The target was an AraC-type arabinose-binding/dimerisation domain-containing protein from Cyanophyceae, possibly just one domain of it.

Target sequence: MDSQIQFVDSHSLEPNPAVTAGRVIVSSQNLPWEGIYLEKGENEGFTPDDVTVTQHYFAVNTGPALEWEWKDGRTFKTHRYATGDIWVNPAGVPFSHRIQGHNQFLLLTLDPQKSSTSCPTNRC

Starting nanobody, numbered sequentially rather than by an antibody scheme: EVQLVESGGGLVQAGGSLRLSCAASGRTSLIDLVGWFRQAPGKERTFVARIALLGTNTYYADSVKGRFTISRDNAKNTVYLQMNSLKPEDTAIYYCAAVLRRTIGDLERYWGQGTQVTVSS

Computed backbone of the complex, before any changes:
């Protein structure tokens, strides 16, 4: 099953379904959650270029430590992405990444407009 | 499902100001992002500014940074573009666009009809 998280091109705002986080092992897609979506998955590389997300986007490395590049200004810079490290892309902020090879992830998205709505604890 | 209507365009002298409005109607609760774009005669439509609804994140093209400000009034379902220190090269049809999210995996971009801005020297 493919990732349900979609990206838009940063300079046109056109949705780009060719950009995908990868394959989903398990997700909250069928849970009665509002404004929160969670998926656990994997890919064989992830190289989005000049995209943005429409909700706040959190990525956790759930696999072995790996080298990860992101664009800082006009150049890519390499960082260590250890198991359990978290990357945050706020909604509407453009980014470019390069992760090469097999990697495992946990992705969380938050809808900023629904973050002010309380969820009854006995119904979530 | 969403209709976008731009207003506030017109003729202004260089150095002047205009405020554009993008009023949204329909399923406005599904709108995640709103952006402004412009198209000069004979050229491609280019990005001007965008705002994420809630979270207050804004982003501007370099050519307008410091002169233009994007803002919103959620009660009126309206996004504004305040354009200051206008230059002849800002002359274009200005369009707003909205990105709607129906479900986690279903995004769609909608366009407005456009409003003309003409900056005379």
């Amino acid at each position: 099953m493919d990732s349900q998280i979609q990206f838009v091109d940063s300079h046109s705002l056109e949705p780009n379904p060719a950009v995908t986080a990868g394959r989903v092992i398990v997700s909250s897609q069928n849970l009665p959650w509002e404004g929160i979506y969670l998926e656990k998955g994997e890919n064989e590389g992830f190289t989005p270029d000049d995209v943005t997300v429409t909700q706040h986007y959190f990525a956790v490395n759930t696999g072995p430590a790996l080298e990860w590049e992101w664009k800082d200004g006009r150049t890519f810079k390499t960082h260590r992405y250890a198991t359990g490290d978290i990357w945050v892309n706020p909604a509407g902020v453009p980014f470019s990444h390069r992760i090469q090879g097999h990697n495992q992830f946990l992705l969380l998205t938050l809808d900023p407009q629904k973050s002010s709505t309380s969820c009854p604890t006995n119904r979530c | 499902e969403v209709q976008l209507v731009e207003s506030g365009g017109g003729l202004v002298q260089a150095g002047g100001s205009l405020r554009l409005s993008c009023a949204a109607s329909g399923r406005t609760s599904l709108i995640d992002l709103v952006g402004w774009f412009r198209q000069a005669p004979g050229k491609e439509r280019t990005f001007v500014a965008r705002i994420a609804l809630l979270g207050t994140n804004t982003y501007y093209a370099d050519s307008v940074k410091g002169r233009f400000t994007i803002s919103r009034d959620n009660a009126k379902n309206t996004v504004y573009l305040q354009m200051n220190s206008l230059k002849p090269e800002d002359t274009a049809i200005y369009y707003c666009a909205a990105v709607l999210r129906r479900t986690i995996g279903d995004l769609e971009r909608y366009w407005g009809q456009g409003t003309q801005v003409t900056v005379s020297s």

All structures and effects on binding described here were computed by a structure prediction model, not measured.

The first design carried E108N in the binder's CDR3, where the glutamate only grazed target P15. Once E108N was made, the interaction with the target was predicted to be severely undermined, and the model could no longer place the binder reliably. So faint a contact did not explain the loss, though the residue may have helped shape the loop. The starting design remained the current lead.

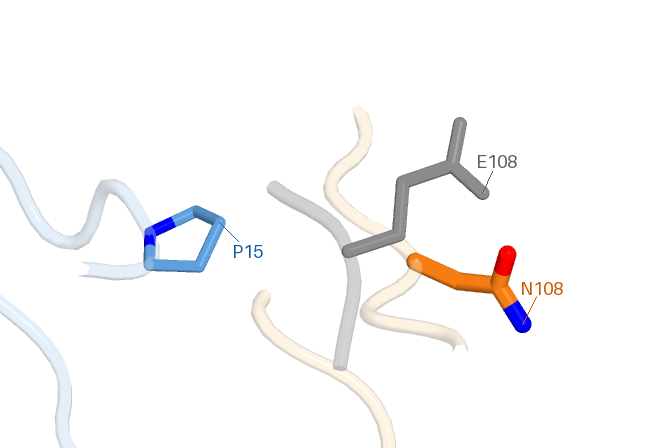
Binder mutation E108N beside target P15, with the old side chain in gray, the new one in orange and the target in blue. Only one of the repeated predictions is pictured each time, with dashes for its possible hydrogen bonds; the text goes by what most predictions agree on, which may be fewer bonds.

The next design combined L53Q in CDR2 with E108Y. Binder L53 had brushed target Q113, much as E108 brushed P15. This pair of peripheral mutations sharply weakened predicted binding and left the docking uncertain. A rigid aromatic ring may have suited position 108 poorly, but its effect could not be separated from that of the glutamine.

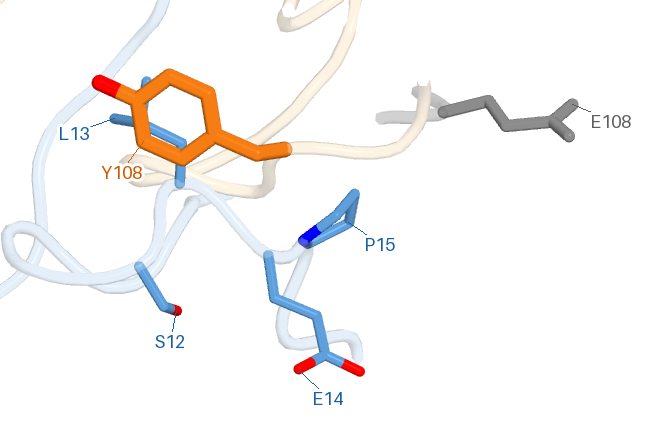
E108Y laid onto the earlier design's pose, near target S12, L13, E14 and P15.

R50P and R101H replaced two binder arginines. R50, in CDR2, had hydrogen-bonded to the backbone of target S10 and G92, while R101, in CDR3, lay against target Q55 and formed a salt bridge with D111. The variant's predicted affinity fell steeply, and no dependable complex emerged. Proline cannot donate arginine's hydrogen bonds, and histidine is shorter and mostly neutral, so either could have been responsible.

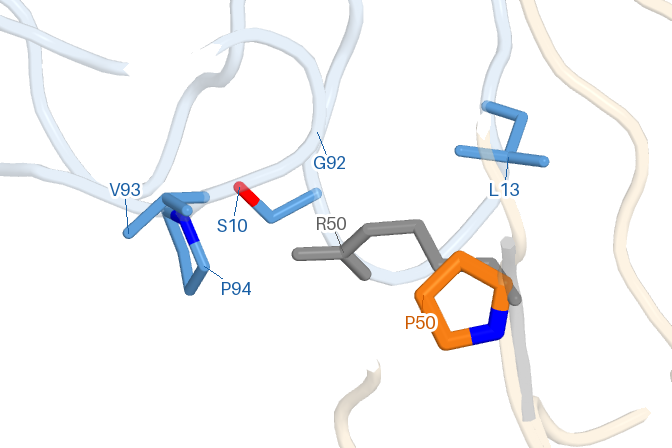
R50P laid onto the earlier design's pose, near target S10, L13, G92, V93 and P94.

Another design paired L33Y in CDR1, where the leucine rested against target T54, with R50K at the arginine that bound the target backbone. With both in place, the modelled interaction was badly undermined and the binder found no settled position. Tyrosine may have been too bulky, or lysine, though still positive, may have been unable to bridge S10 and G92 as a broad guanidinium group could.

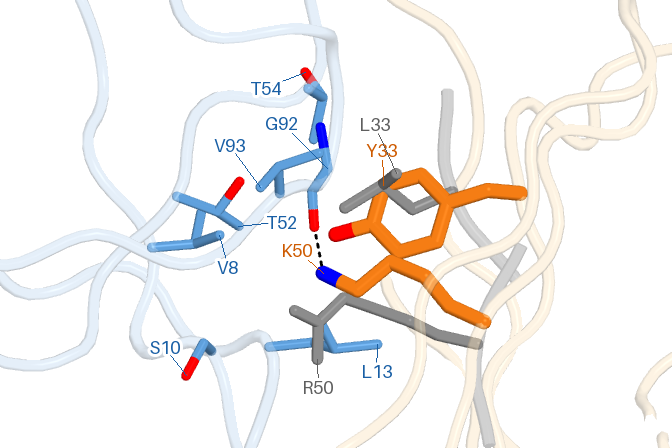
L33Y and R50K among target V8, S10, L13, T52, T54, G92 and V93.

I104Y and R109H both fell in CDR3. Binder I104 had nestled against target Q4 and Y37. Binder R109 had hydrogen-bonded to the backbone of target S12, lain along L13 and E14, and formed a salt bridge with E14. These CDR3 mutations greatly weakened predicted binding, with no trustworthy pose to inspect. Histidine probably could not reproduce the arginine's reach and charge, and the tyrosine may have added crowding.

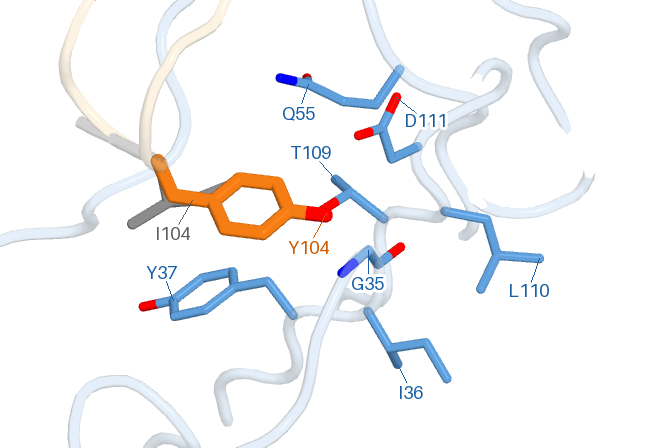
I104Y near target G35, I36, Y37, Q55, T109, L110 and D111.

L33A and R109N shortened the binder's leucine beside target T54 and its arginine along target S12 to E14. Computed affinity decreased drastically, and the binding mode became unclear. Alanine offered less nonpolar surface and asparagine no charge to pair with E14, so both were plausible causes.

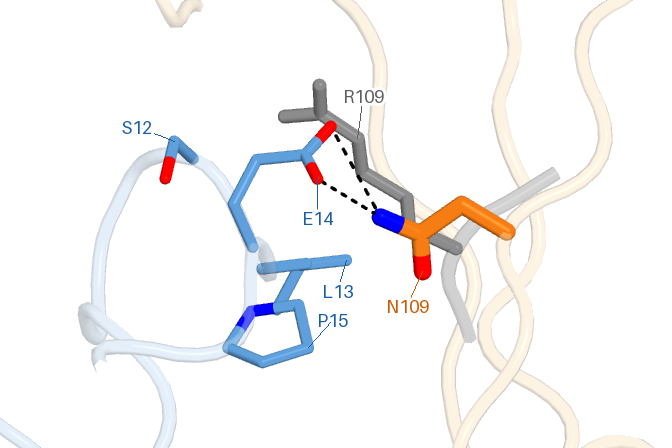
R109N beside target S12, L13, E14 and P15.

The following design made two conservative mutations, L54V and R101K. Binder L54, in CDR2, had leaned on target P112 and Q113, and R101 was the partner of target Q55 and D111. Once they were made, the predicted interaction was heavily undermined, again without a reliable pose. Lysine may have lacked arginine's hydrogen-bonding geometry, or the β-branched valine may have strained the CDR2 turn. None of the designs so far had displaced the starting sequence.

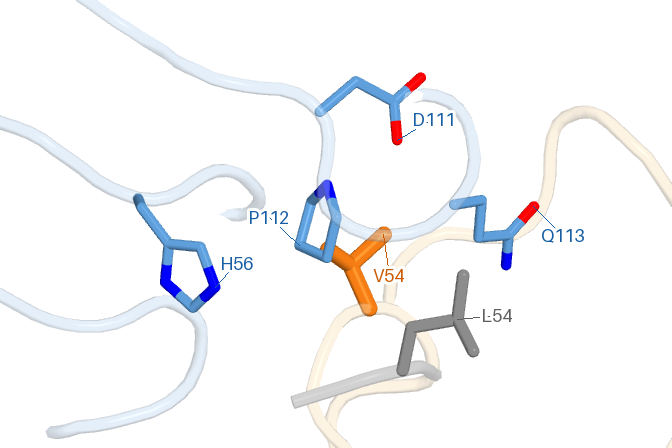
L54V laid onto the earlier design's pose, near target H56, D111, P112 and Q113.

D32E lengthened an acidic residue in CDR1. The binder's aspartate had touched and hydrogen-bonded to target T54, while sitting near the like-charged D111. This CDR1 mutation strengthened predicted binding, and the design became the current lead. Glutamate kept the T54 contacts and added a hydrogen bond to target Q55, although it was still close to D111. Binder R101 gave up its salt bridge with D111 and gained a hydrogen bond to T54, and binder L54 came against D111. The extra methylene probably allowed a better polar network around T54.

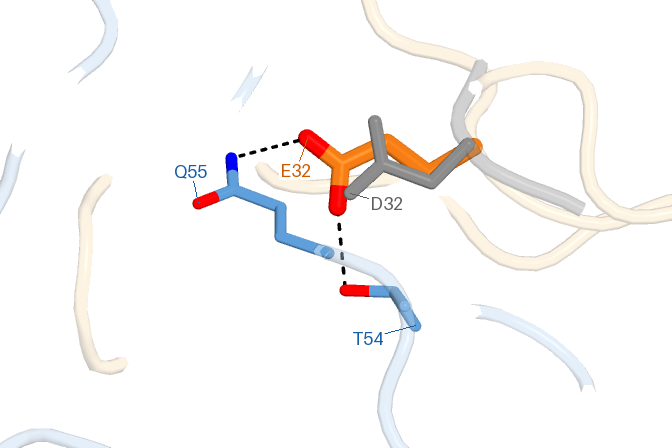
D32E with target T54 and Q55.

A52L and L54G were then made together in CDR2. Binder A52 had touched target A91, and in the current lead L54 lay against target Q55, D111 and Q113. The variant's predicted affinity increased, and both mutations were carried forward. L52 reached target T54 as well as A91, whereas G54 only skimmed P112 and Q113. Binder L33 gained contact with target L13, while binder N57 lost contact with V93 and G105 lost its backbone hydrogen bond to Q6. Leucine may have filled spare room and glycine may have relaxed the turn, but neither was tested alone.

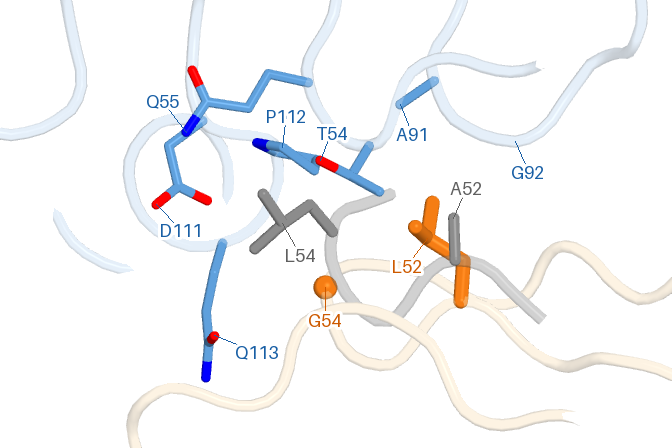
A52L and L54G near target T54, Q55, A91, G92, D111, P112 and Q113.

E108G removed the binder side chain that grazed target P15. Once it was gone, the interaction was predicted to be much weaker, and the mutation was dropped. Glycine made no lasting contact, and CDR3 engaged the target differently. Binder L100 and R102 formed hydrogen bonds involving target Q6 and the I5 backbone, respectively, and binder I104 left Q4. Binder R101 abandoned T54 and Q55 for its former salt bridge with D111. The shift suggested that position 108 helped organize the loop, and that new polar contacts did not make up for disturbing it.

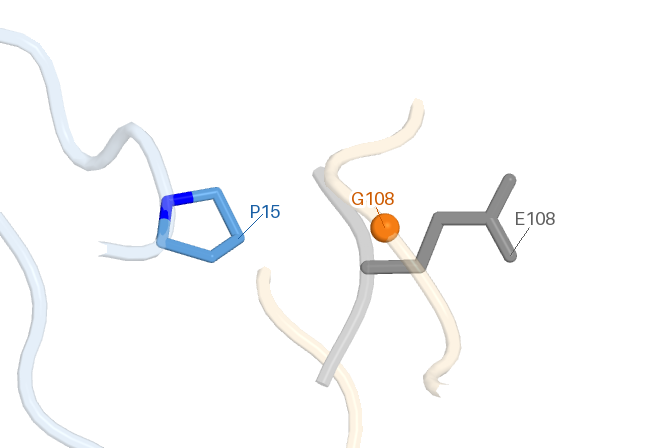
E108G beside target P15.

I104L swapped the binder residue against target Q4 and Y37 for its isomer. This CDR3 mutation left predicted binding about as it was, and the current lead was retained. Leucine kept both contacts and also reached target Q29. Elsewhere, binder R50 gained contact with target G92 but lost a hydrogen bond to T52, and binder V99 parted from L13. The site appeared to accept either aliphatic shape, with gains and losses roughly cancelling.

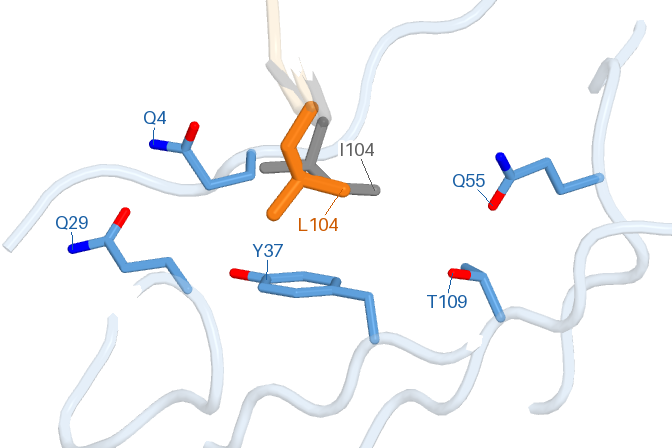
I104L among target Q4, Q29, Y37, Q55 and T109.

The next design combined L100V and E108K in CDR3. Binder L100 had no persistent contact with the target, and E108 still only brushed P15. Modelled affinity increased, making this the current lead. V100 remained out of contact and K108 was just as marginal, but the backbone hydrogen bond from binder G105 to target Q6 returned. The benefit was therefore probably indirect, through the loop's conformation, and could not be assigned to either mutation. Position 108 evidently did not need a negative charge in this setting. A long, flexible side chain may have been what glutamate and lysine shared, and what asparagine, tyrosine and glycine lacked.

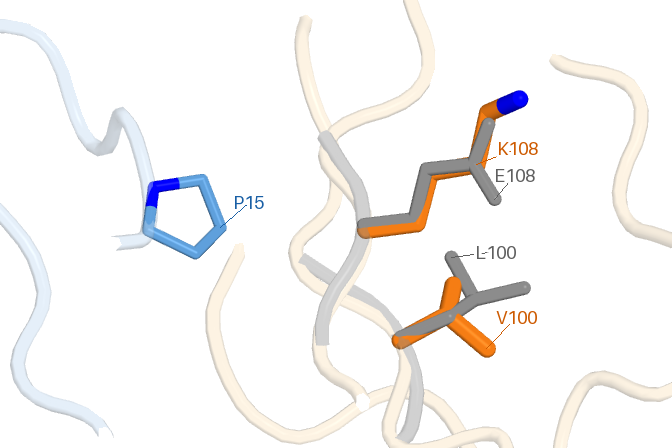
E108K and L100V, with target P15.

G35D and I104V altered a CDR1 glycine that barely reached target L13 and the binder isoleucine against target Q4 and Y37. Once both were made, the predicted interaction was severely undermined and the binder could not be placed with confidence. A charge introduced beside the nonpolar L13 was a likely problem, although the smaller valine may also have covered its site less well.

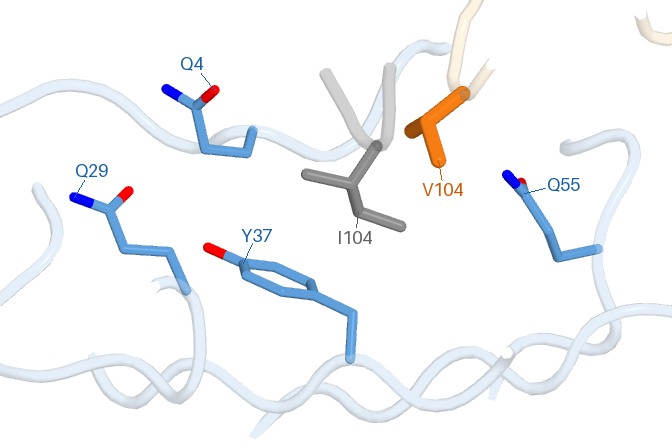
I104V near target Q4, Q29, Y37 and Q55.

T56P changed a CDR2 threonine that made no regular contact with the target. This mutation in the binder left computed binding essentially unchanged and was not kept. Proline stayed clear of the target too, and the loop apparently tolerated its stiffer backbone.

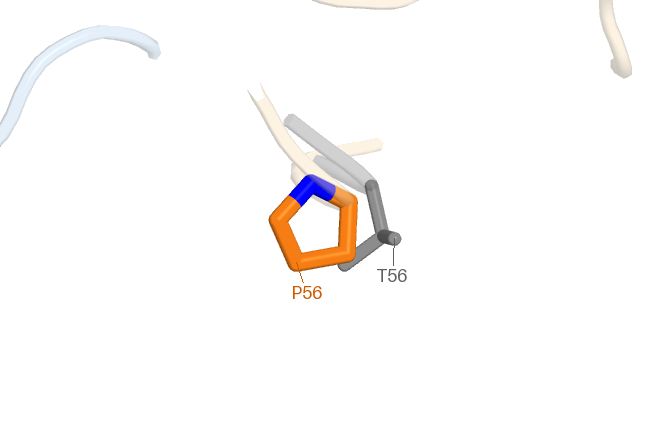
T56P, with no target residue close enough to be drawn.

L33S replaced the binder leucine that by now touched both target L13 and T54. The variant's predicted affinity dropped sharply, with no credible pose, and it was set aside. As a single mutation, it showed that position 33 mattered in its own right. A small polar serine presumably could not span those residues with nonpolar surface. The earlier paired designs containing alanine or tyrosine here were also consistent with a need for a medium-sized aliphatic side chain.

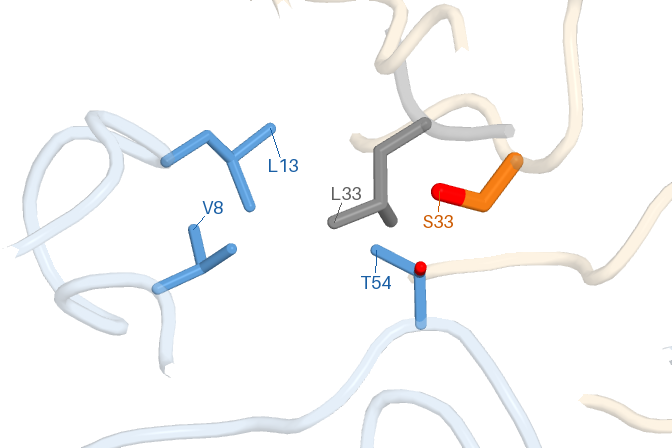
L33S near target V8, L13 and T54.

L53I rearranged the branching of a binder side chain that just reached target Q113. Once it was made, the predicted interaction was about the same as in the current lead, which stayed in place. Isoleucine made the same slight contact, as seemed reasonable for a similar residue at the rim of the interface.

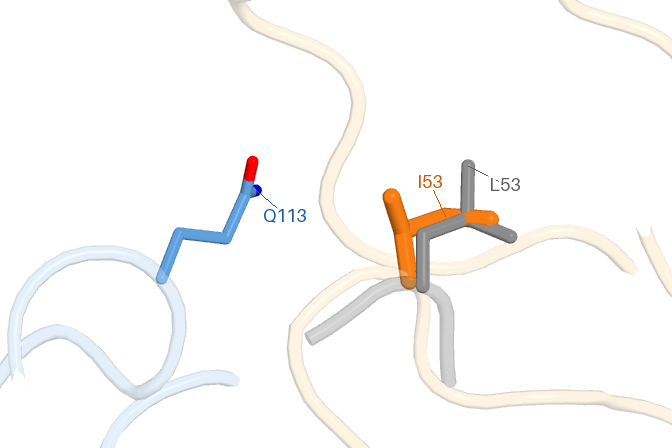
L53I beside target Q113.

I31P and E32D changed neighbouring CDR1 residues. The backbone of binder I31 had hydrogen-bonded to target Q113, and E32 had touched and hydrogen-bonded to T54, close to D111. These CDR1 mutations weakened predicted binding and were not adopted. P31 made no stable contact, and D32 touched T54 without a hydrogen bond. Binder R101 traded its bond to T54 for a hydrogen bond to Q55 and a salt bridge with D111. Binder R50 lost its bond to target T52 and I104 left Q4, although Y59 gained contact with V93. The result agreed with the earlier preference for glutamate, but proline, which restricts the backbone and has no amide hydrogen, may have shared the blame.

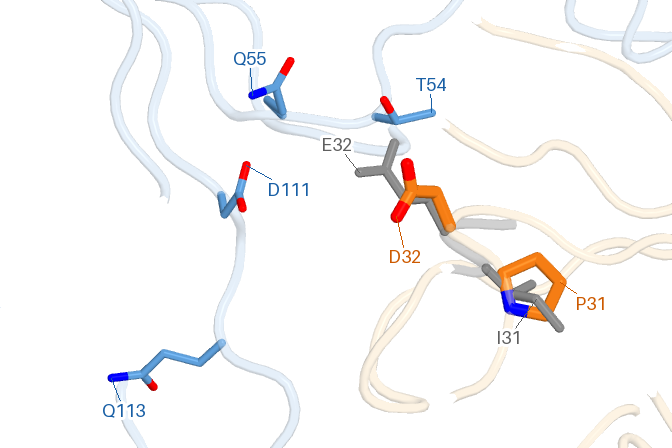
E32D and I31P near target T54, Q55, D111 and Q113.

L52Y and R109I changed the binder leucine lying against target T54, A91 and G92, and the binder arginine engaging target S12 to E14. Predicted affinity decreased greatly, so the current lead stood. Y52 retained only T54, and I109 only L13, without the S12 hydrogen bond or the E14 salt bridge. Binder F37 lost contact with target H11, and R50 lost its bond to T52 while moving against L13. Binder N57 exchanged its G92 contact for a hydrogen bond to the A91 backbone. The ring may have been too large for its site, and isoleucine could supply none of arginine's polar interactions.

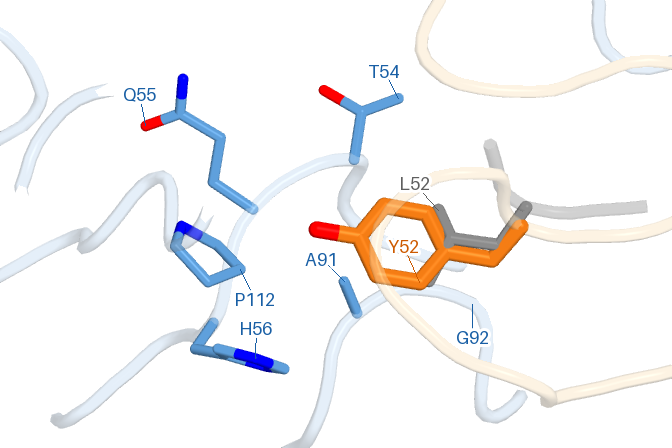
L52Y near target T54, Q55, H56, A91, G92 and P112.

The best design overall carried D32E, A52L, L54G, L100V and E108K. It was predicted to bind far better than the starting nanobody, with a confidently modelled interface.

Final sequence: EVQLVESGGGLVQAGGSLRLSCAASGRTSLIELVGWFRQAPGKERTFVARILLGGTNTYYADSVKGRFTISRDNAKNTVYLQMNSLKPEDTAIYYCAAVVRRTIGDLKRYWGQGTQVTVSS

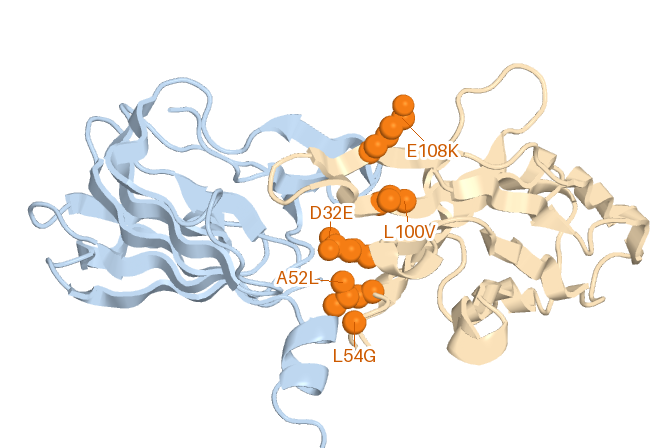
The whole final complex, with the target in pale blue, the binder in pale orange and the side chains that differ from the start as orange spheres.

For this target, the predictions favored aliphatic and polar contacts converging on its T54. Binder L33 spanned target L13 and T54, L52 covered T54, A91 and G92, and E32 and R101 both hydrogen-bonded to T54. Glutamate at 32 and leucine at 33 had the clearest support, from single mutations, while leucine at 52 arrived together with glycine at 54. A salt bridge from R101 to target D111 was dispensable, appearing in several lower-ranked designs but not in the best.

The predictions also favored keeping the binder's arginines: R101, R50 for target T52 and the backbone of S10 and G92, and R109 for the S12 backbone and E14. Every design that replaced one fared far worse, though always alongside another mutation. Binder position 104 suited isoleucine or leucine against target Q4 and Y37, and position 108 appeared to want a long, flexible side chain. Other contacts were never varied: binder F37 and F47 around target H11, Y59 against P94, V99 against V8 and L13, and the G105 and L107 backbones bonded to Q6.

The changes most clearly disfavored were serine at binder position 33 and asparagine or glycine at 108. Tyrosine at 33, 52 or 104, aspartate at 35 and proline at 31 were suspect, on evidence from paired mutations only. Isoleucine at 53 and proline at 56 were tolerated without any predicted gain.